# Reading a minibinder interface on RsfS

The target is the bacterial ribosomal silencing factor RsfS. Its site spans a sheet, adjoining loops and a helical stretch near the C-terminus.

Target sequence: MTNLATKNSDNLREIILEGLSDGKASDLKVFEVRDLTTIADYMVIATGTSTRQVKALSQRVSTLVKDAGYLVHGIEGEIGYEWVLVDVGDVLVHIMHPDTRAFYQLERLWESHVGT

Starting minibinder, 73 residues: SIFRVLAARLIFGYLLLKEFVEEEGEEISEEEFKELAEEAFTKILEDYAEKTGFDDEELMEKAIDFVEKEINR

In silico complex, binder last:
């Protein structure tokens, strides 16, 4: 049976997912993290196709969340719009440029490990 | 808070690395994965510090310790 706190984070997750989908985010993914970490219930990951779209998506999420009555605790990464974190408490939204989300940064670690 | 931002980025990096390794289907030990995760954490925080000017190394170490404890529960 869903308790009030879980229902609140589920509703918030849905608002954010719908907003990112309407904003045409790529590679939209949701991780349920409440059993992994205490910092949040969900991490939502989206890719913008350019720094301009990353900015637009972050602004859209912030506006939708505020309009729905939730507190935006902070927005981090607005200098370069390569990796923006929108902190909405129980939901953490990662909006990334493709190069930052890219296999290349994590793949380089993997290639270094495997290529010995 | 800044601690929360650091922890969020680290956990996200861990999740991405985990998905990448699973998609490749290659055999990797838990110890090898843990080493990859630690290297990923270091790179994530170094990149964050470079781009933002954040220089509190003690807080970065605490964030890594926190995340390592959570993912190894």

All structures and outcomes here are computed predictions, not measurements. Each step is compared with the working design, the best so far, and only improvements carry forward.

## Binder helices 1 and 2 and their connecting loop

Step 1 combines A40->L and K51->Y. Binder A40 grazes target L106 and L109, while K51 forms a salt bridge with target E82. How does predicted binding stack up against the working design?

Result: Roughly level. L40 rests against target Y104, L106 and L109, and Y51 hydrogen-bonds to E82. Added packing may offset the lost salt bridge.

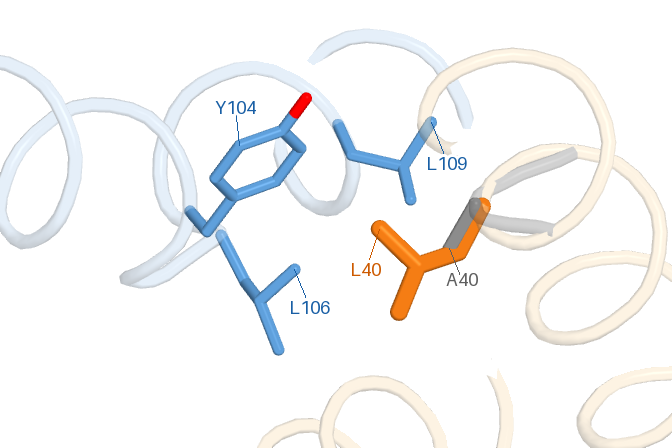
A40->L beside target Y104, L106 and L109, with the old side chain gray, the new one orange and target residues blue. Each close-up shows one of several predicted models, with close polar atoms joined by dashes; the description keeps to bonds found in a majority of the models.

Step 2 is L15->G, at a leucine lying against target F31 and L36. Is it true that predicted binding would be unaffected?

Result: No, it drops sharply. Glycine only brushes F31, probably leaving this hydrophobic patch uncovered, and may also loosen helix 1.

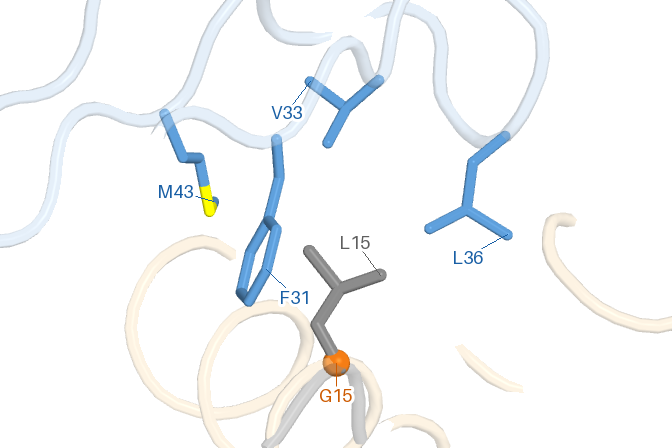
L15->G with target F31, V33, L36 and M43.

Step 3 concerns binder loop residue E26, which leans on target W110. True or false: E26->R would favor binding in the model.

Result: False; modelled binding is essentially unchanged. R26 merely skims target V114, suggesting that charge matters little here.

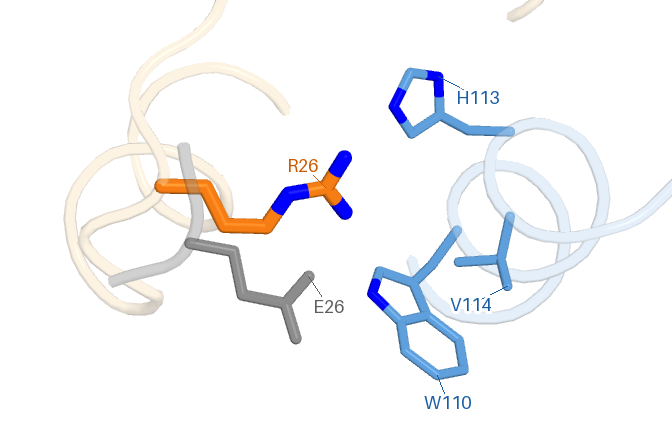
E26->R near target W110, H113 and V114.

Step 4 is L36->Q, at a binder leucine touching target W110 and H113. Does this represent a predicted improvement in binding?

Result: No, it is neither better nor worse. Q36 has no lasting target contact, so the leucine's packing seems dispensable.

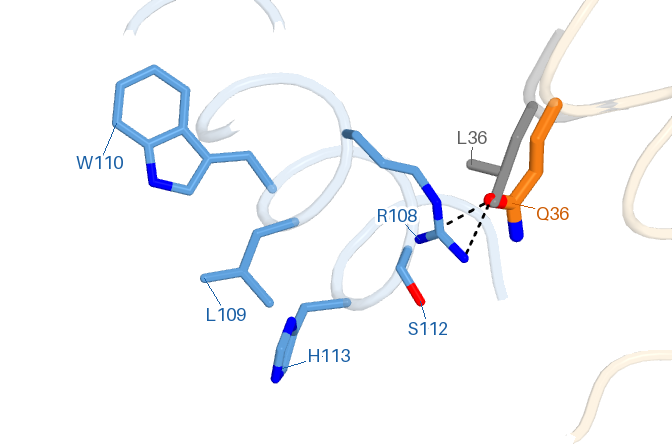
Binder L36->Q near target L109, W110 and H113.

## The target's sheet and its borders

Step 5 pairs R9->L with I11->E. Binder R9 forms a salt bridge with target E76, lies against W83 and hydrogen-bonds to its backbone; binder I11 meets target T37, I39 and M43. Would one anticipate weaker binding?

Result: Yes, much weaker binding is predicted. L9 keeps only the W83 packing, and E11 loses I39. Both the missing polar bonds and a charge in a largely hydrophobic spot could contribute.

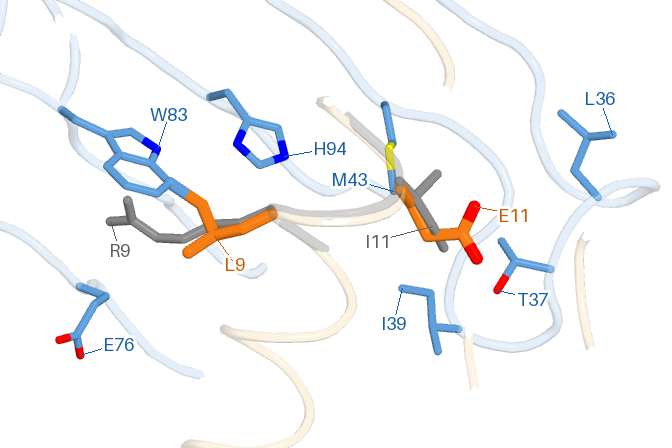
R9->L and I11->E with target T37, I39, M43, E76 and W83.

Step 6 combines E24->Q and I71->V. Binder E24 has no stable target partner, and I71 touches target L36. Will the modelled target be bound less tightly?

Result: No, tighter binding is predicted, and both replacements join the working design. Q24 reaches target W110, while V71 keeps target L36. The new tryptophan contact may help, though neither replacement is tested alone.

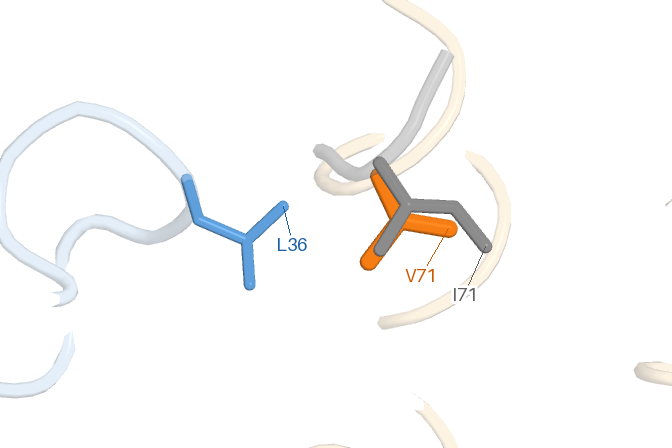
I71->V beside target L36.

Step 7 is V5->P, at a valine resting on target E76 and L85. Where does this variant stand against the working design on predicted binding?

Result: Ahead of it, so P5 is kept. Proline has the same partners, while binder I2, F12 and D47 gain contacts with target E76, F31 and R101, respectively. Proline is often tolerated near a helix's start and may subtly reseat this one.

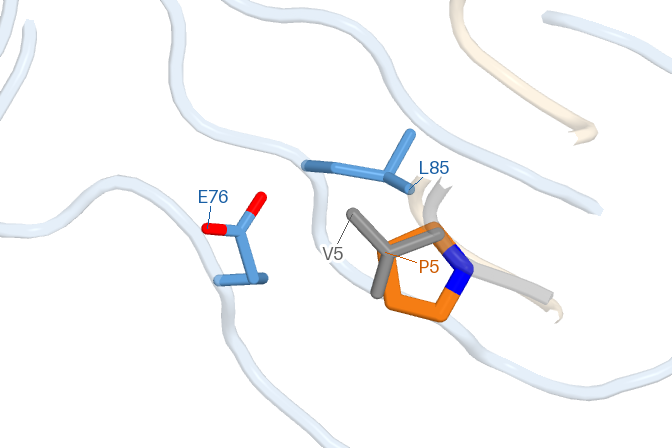
V5->P with target E76 and L85.

Step 8 is T52->L, at a threonine with no persistent target contact. Is it true that this would leave computed binding unaffected?

Result: No, it drops. L52 grazes target E76, and contacts from binder I2, P5 and F12 to target E76, L85 and F31 disappear. Despite gains at binder R4 and R9, the larger side chain may disturb helix 1's fit.

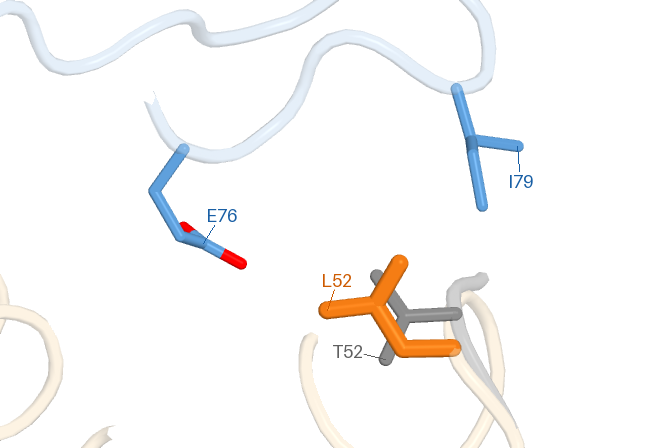
T52->L near target E76 and I79.

Step 9 concerns binder E70, which touches and hydrogen-bonds to target T37 and T38. True or false: E70->Q would favor predicted binding.

Result: False; it stays about the same. Glutamine preserves the hydrogen bonds, including that to the T38 backbone, so the negative charge appears unnecessary.

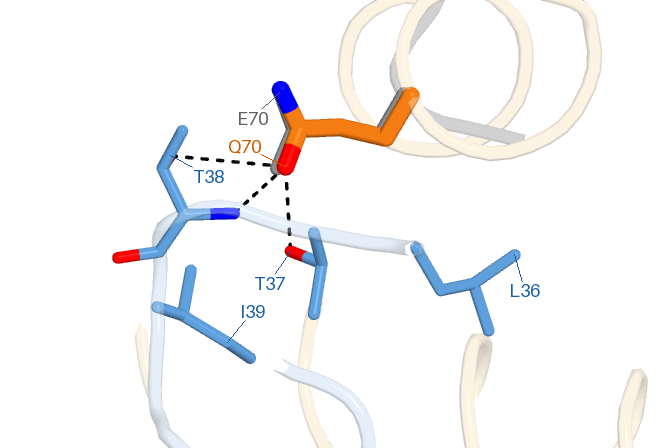
E70->Q beside target L36, T37, T38 and I39.

Step 10 pairs A8->H with Y14->F. Binder A8 sits on target L85, and Y14 on target L36. Is the variant an improvement in modelled binding?

Result: No, a large regression. H8 contacts target I39, L85, D87 and L92, F14 keeps its partner, and binder R4 loses its hydrogen bond to the target I39 backbone. Crowding by histidine is plausible, but its effect cannot be separated from losing the tyrosine hydroxyl.

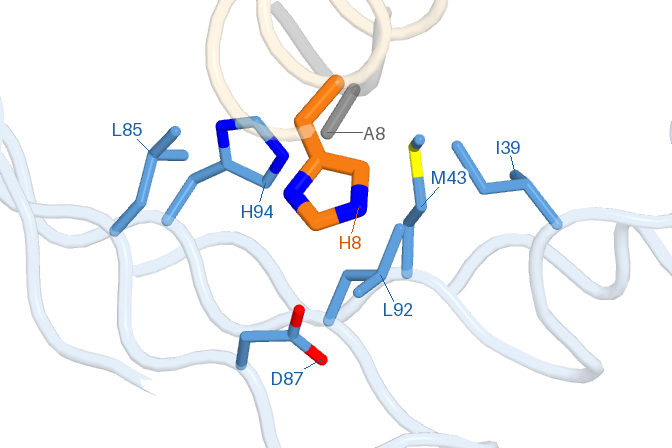
A8->H among target I39, L85, D87 and L92.

Step 11 combines L16->F and E70->Y. Binder L16 touches target L106, while E70 hydrogen-bonds to target T37 and T38. Would one expect this variant to bind less well?

Result: Yes, weaker binding is expected. F16 meets target F103, L106 and E107; Y70 lies along target L36, T37 and T38 without hydrogen bonds. The added packing may not repay those lost bonds, although either replacement could be responsible.

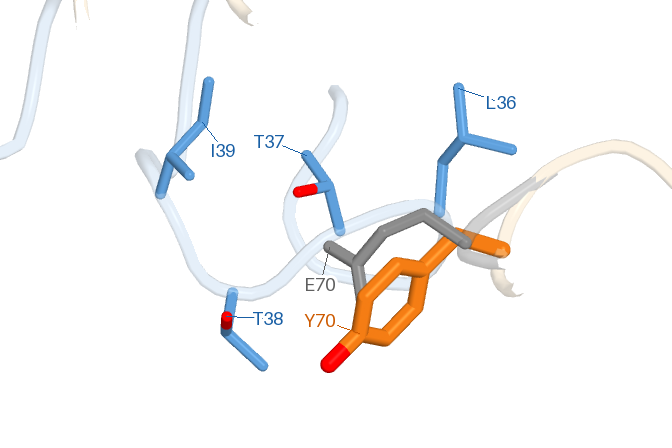
E70->Y beside target L36, T37, T38 and I39.

Step 12 pairs P5->R with I44->Q. Binder P5 contacts target E76 and L85, and I44 rests on target W83. Will the target be held less tightly in the prediction?

Result: Yes, less tightly. R5 keeps both partners but forms no salt bridge, and Q44 hardly reaches W83. Reduced hydrophobic cover, loss of proline's geometry, or both may explain it.

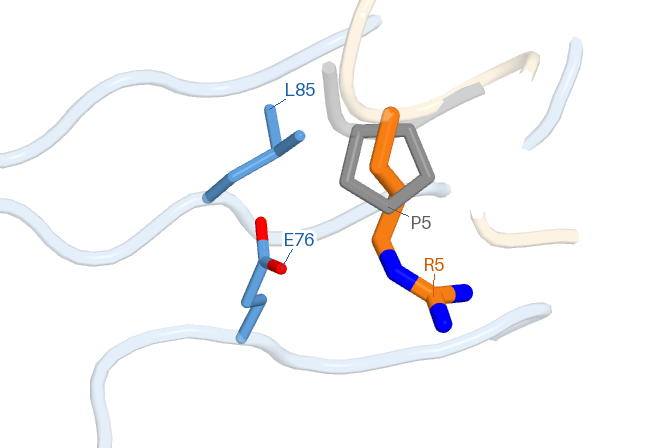
P5->R with target E76 and L85.

## The middle of binder helix 1 and the interface rim

Step 13 is L17->T, at a leucine touching target L106. How does its predicted binding compare with the working design's?

Result: Roughly level. T17 makes only glancing contact with L106, which suggests that this packing contributes little.

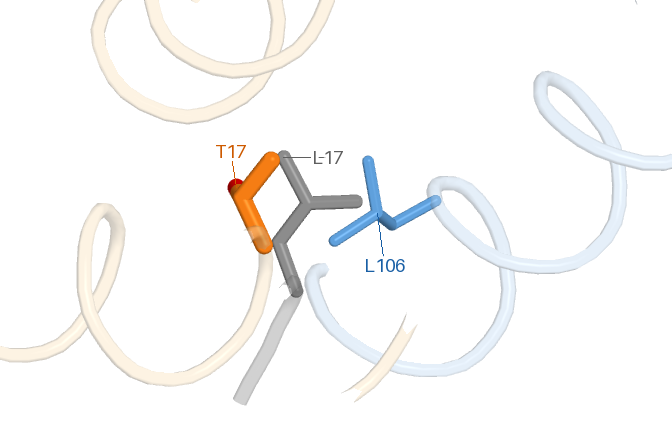
L17->T beside target L106.

Step 14 is F12->A, at a ring surrounded by target F31, I45, W83, H94 and M96. Is it true that predicted binding would be unchanged?

Result: No, it rises, and A12 enters the working design. Alanine touches only H94, but binder L15 now reaches target M43, and L16 reaches target I45. Removing the ring may let the neighboring leucines settle onto the sheet.

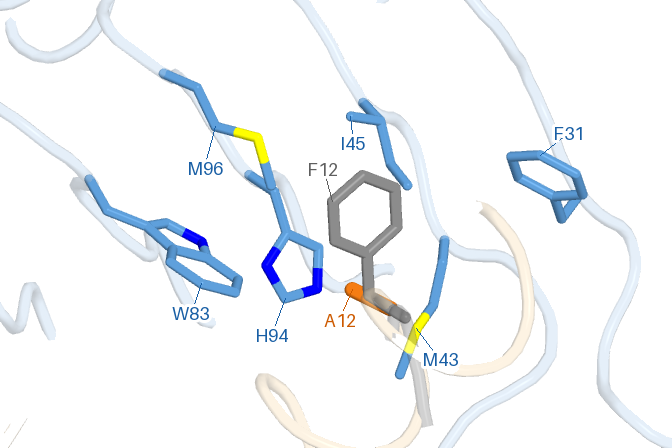
F12->A among target F31, M43, I45, W83, H94 and M96.

Step 15 combines Q24->N and E70->P. Binder Q24 leans on target W110, and E70 hydrogen-bonds to target T37 and T38. True or false: the pair would favor computed binding.

Result: False; it strongly disfavors it. N24 loses steady contact, and P70 only brushes T38. Proline cannot supply those hydrogen bonds and may distort helix 3, though the shorter side chain at 24 could share the blame.

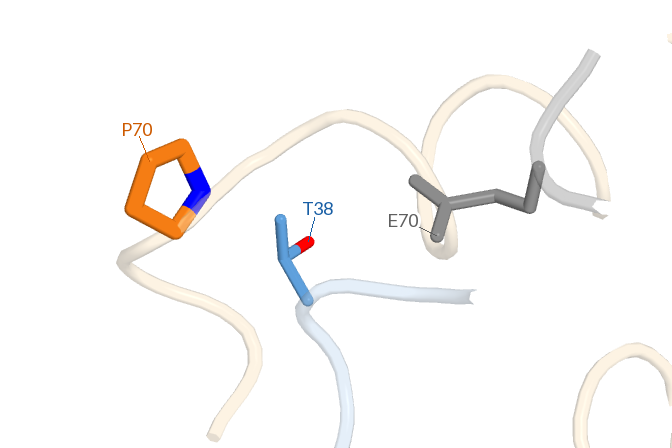
E70->P near target T38, with the old binder overlaid on the new pose.

Step 16 is K51->T, at a lysine that touches target E82 and forms a salt bridge with it. Does this improve predicted binding?

Result: No, it is neither better nor worse. T51 skims target I79 and E82. The salt bridge may be dispensable, or offset by new hydrogen bonds from binder R9 and E39 to the target's E76 backbone and H113.

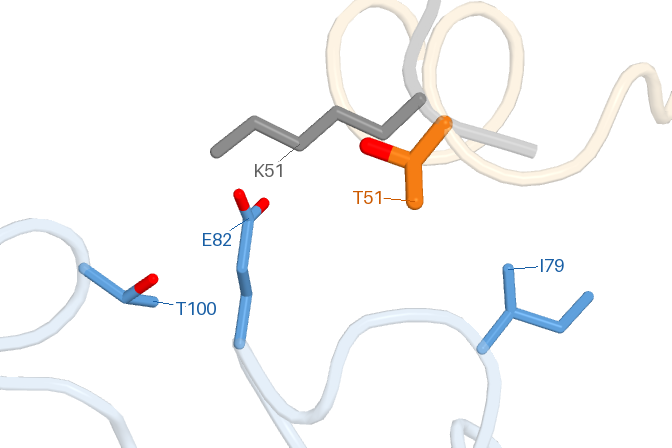
K51->T near target I79, E82 and T100.

## The whole interface

The best design comes from step 14 and carries V5->P, F12->A, E24->Q and I71->V. It is predicted to bind far better than the start, with a confidently modelled interface.

Final sequence: SIFRPLAARLIAGYLLLKEFVEEQGEEISEEEFKELAEEAFTKILEDYAEKTGFDDEELMEKAIDFVEKEVNR

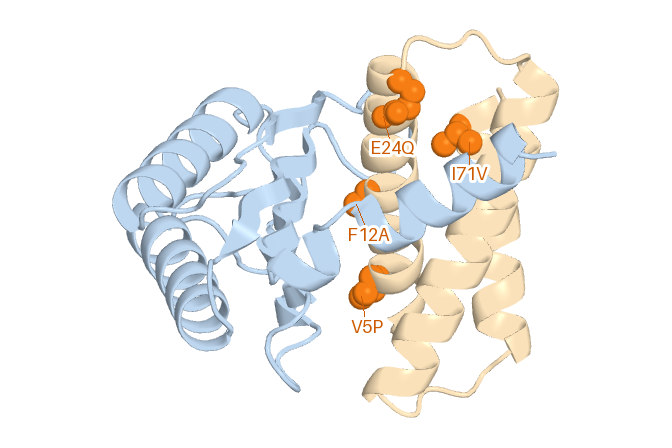
The final complex, with the target pale blue, the binder pale orange and side chains that differ from the start as orange spheres.

The predictions favor a binder whose helix 1 fits closely against the sheet: proline at 5, a small residue at 12, and leucine at 15 covering target F31 and L36. Paired replacements suggest, less firmly, a small residue at binder position 8, arginine at 9 for target E76, hydrophobic side chains at 11 and 44, and glutamine at 24 for target W110. At binder position 70, either glutamate or glutamine supplies hydrogen bonds to target T37 and T38.

Binder positions 17, 26, 36 and 51 tolerate the replacements tried. The predictions argue against glycine at 15 and leucine at 52 and, tentatively, against bulk at 8, negative charge at 11, and tyrosine or proline at 70.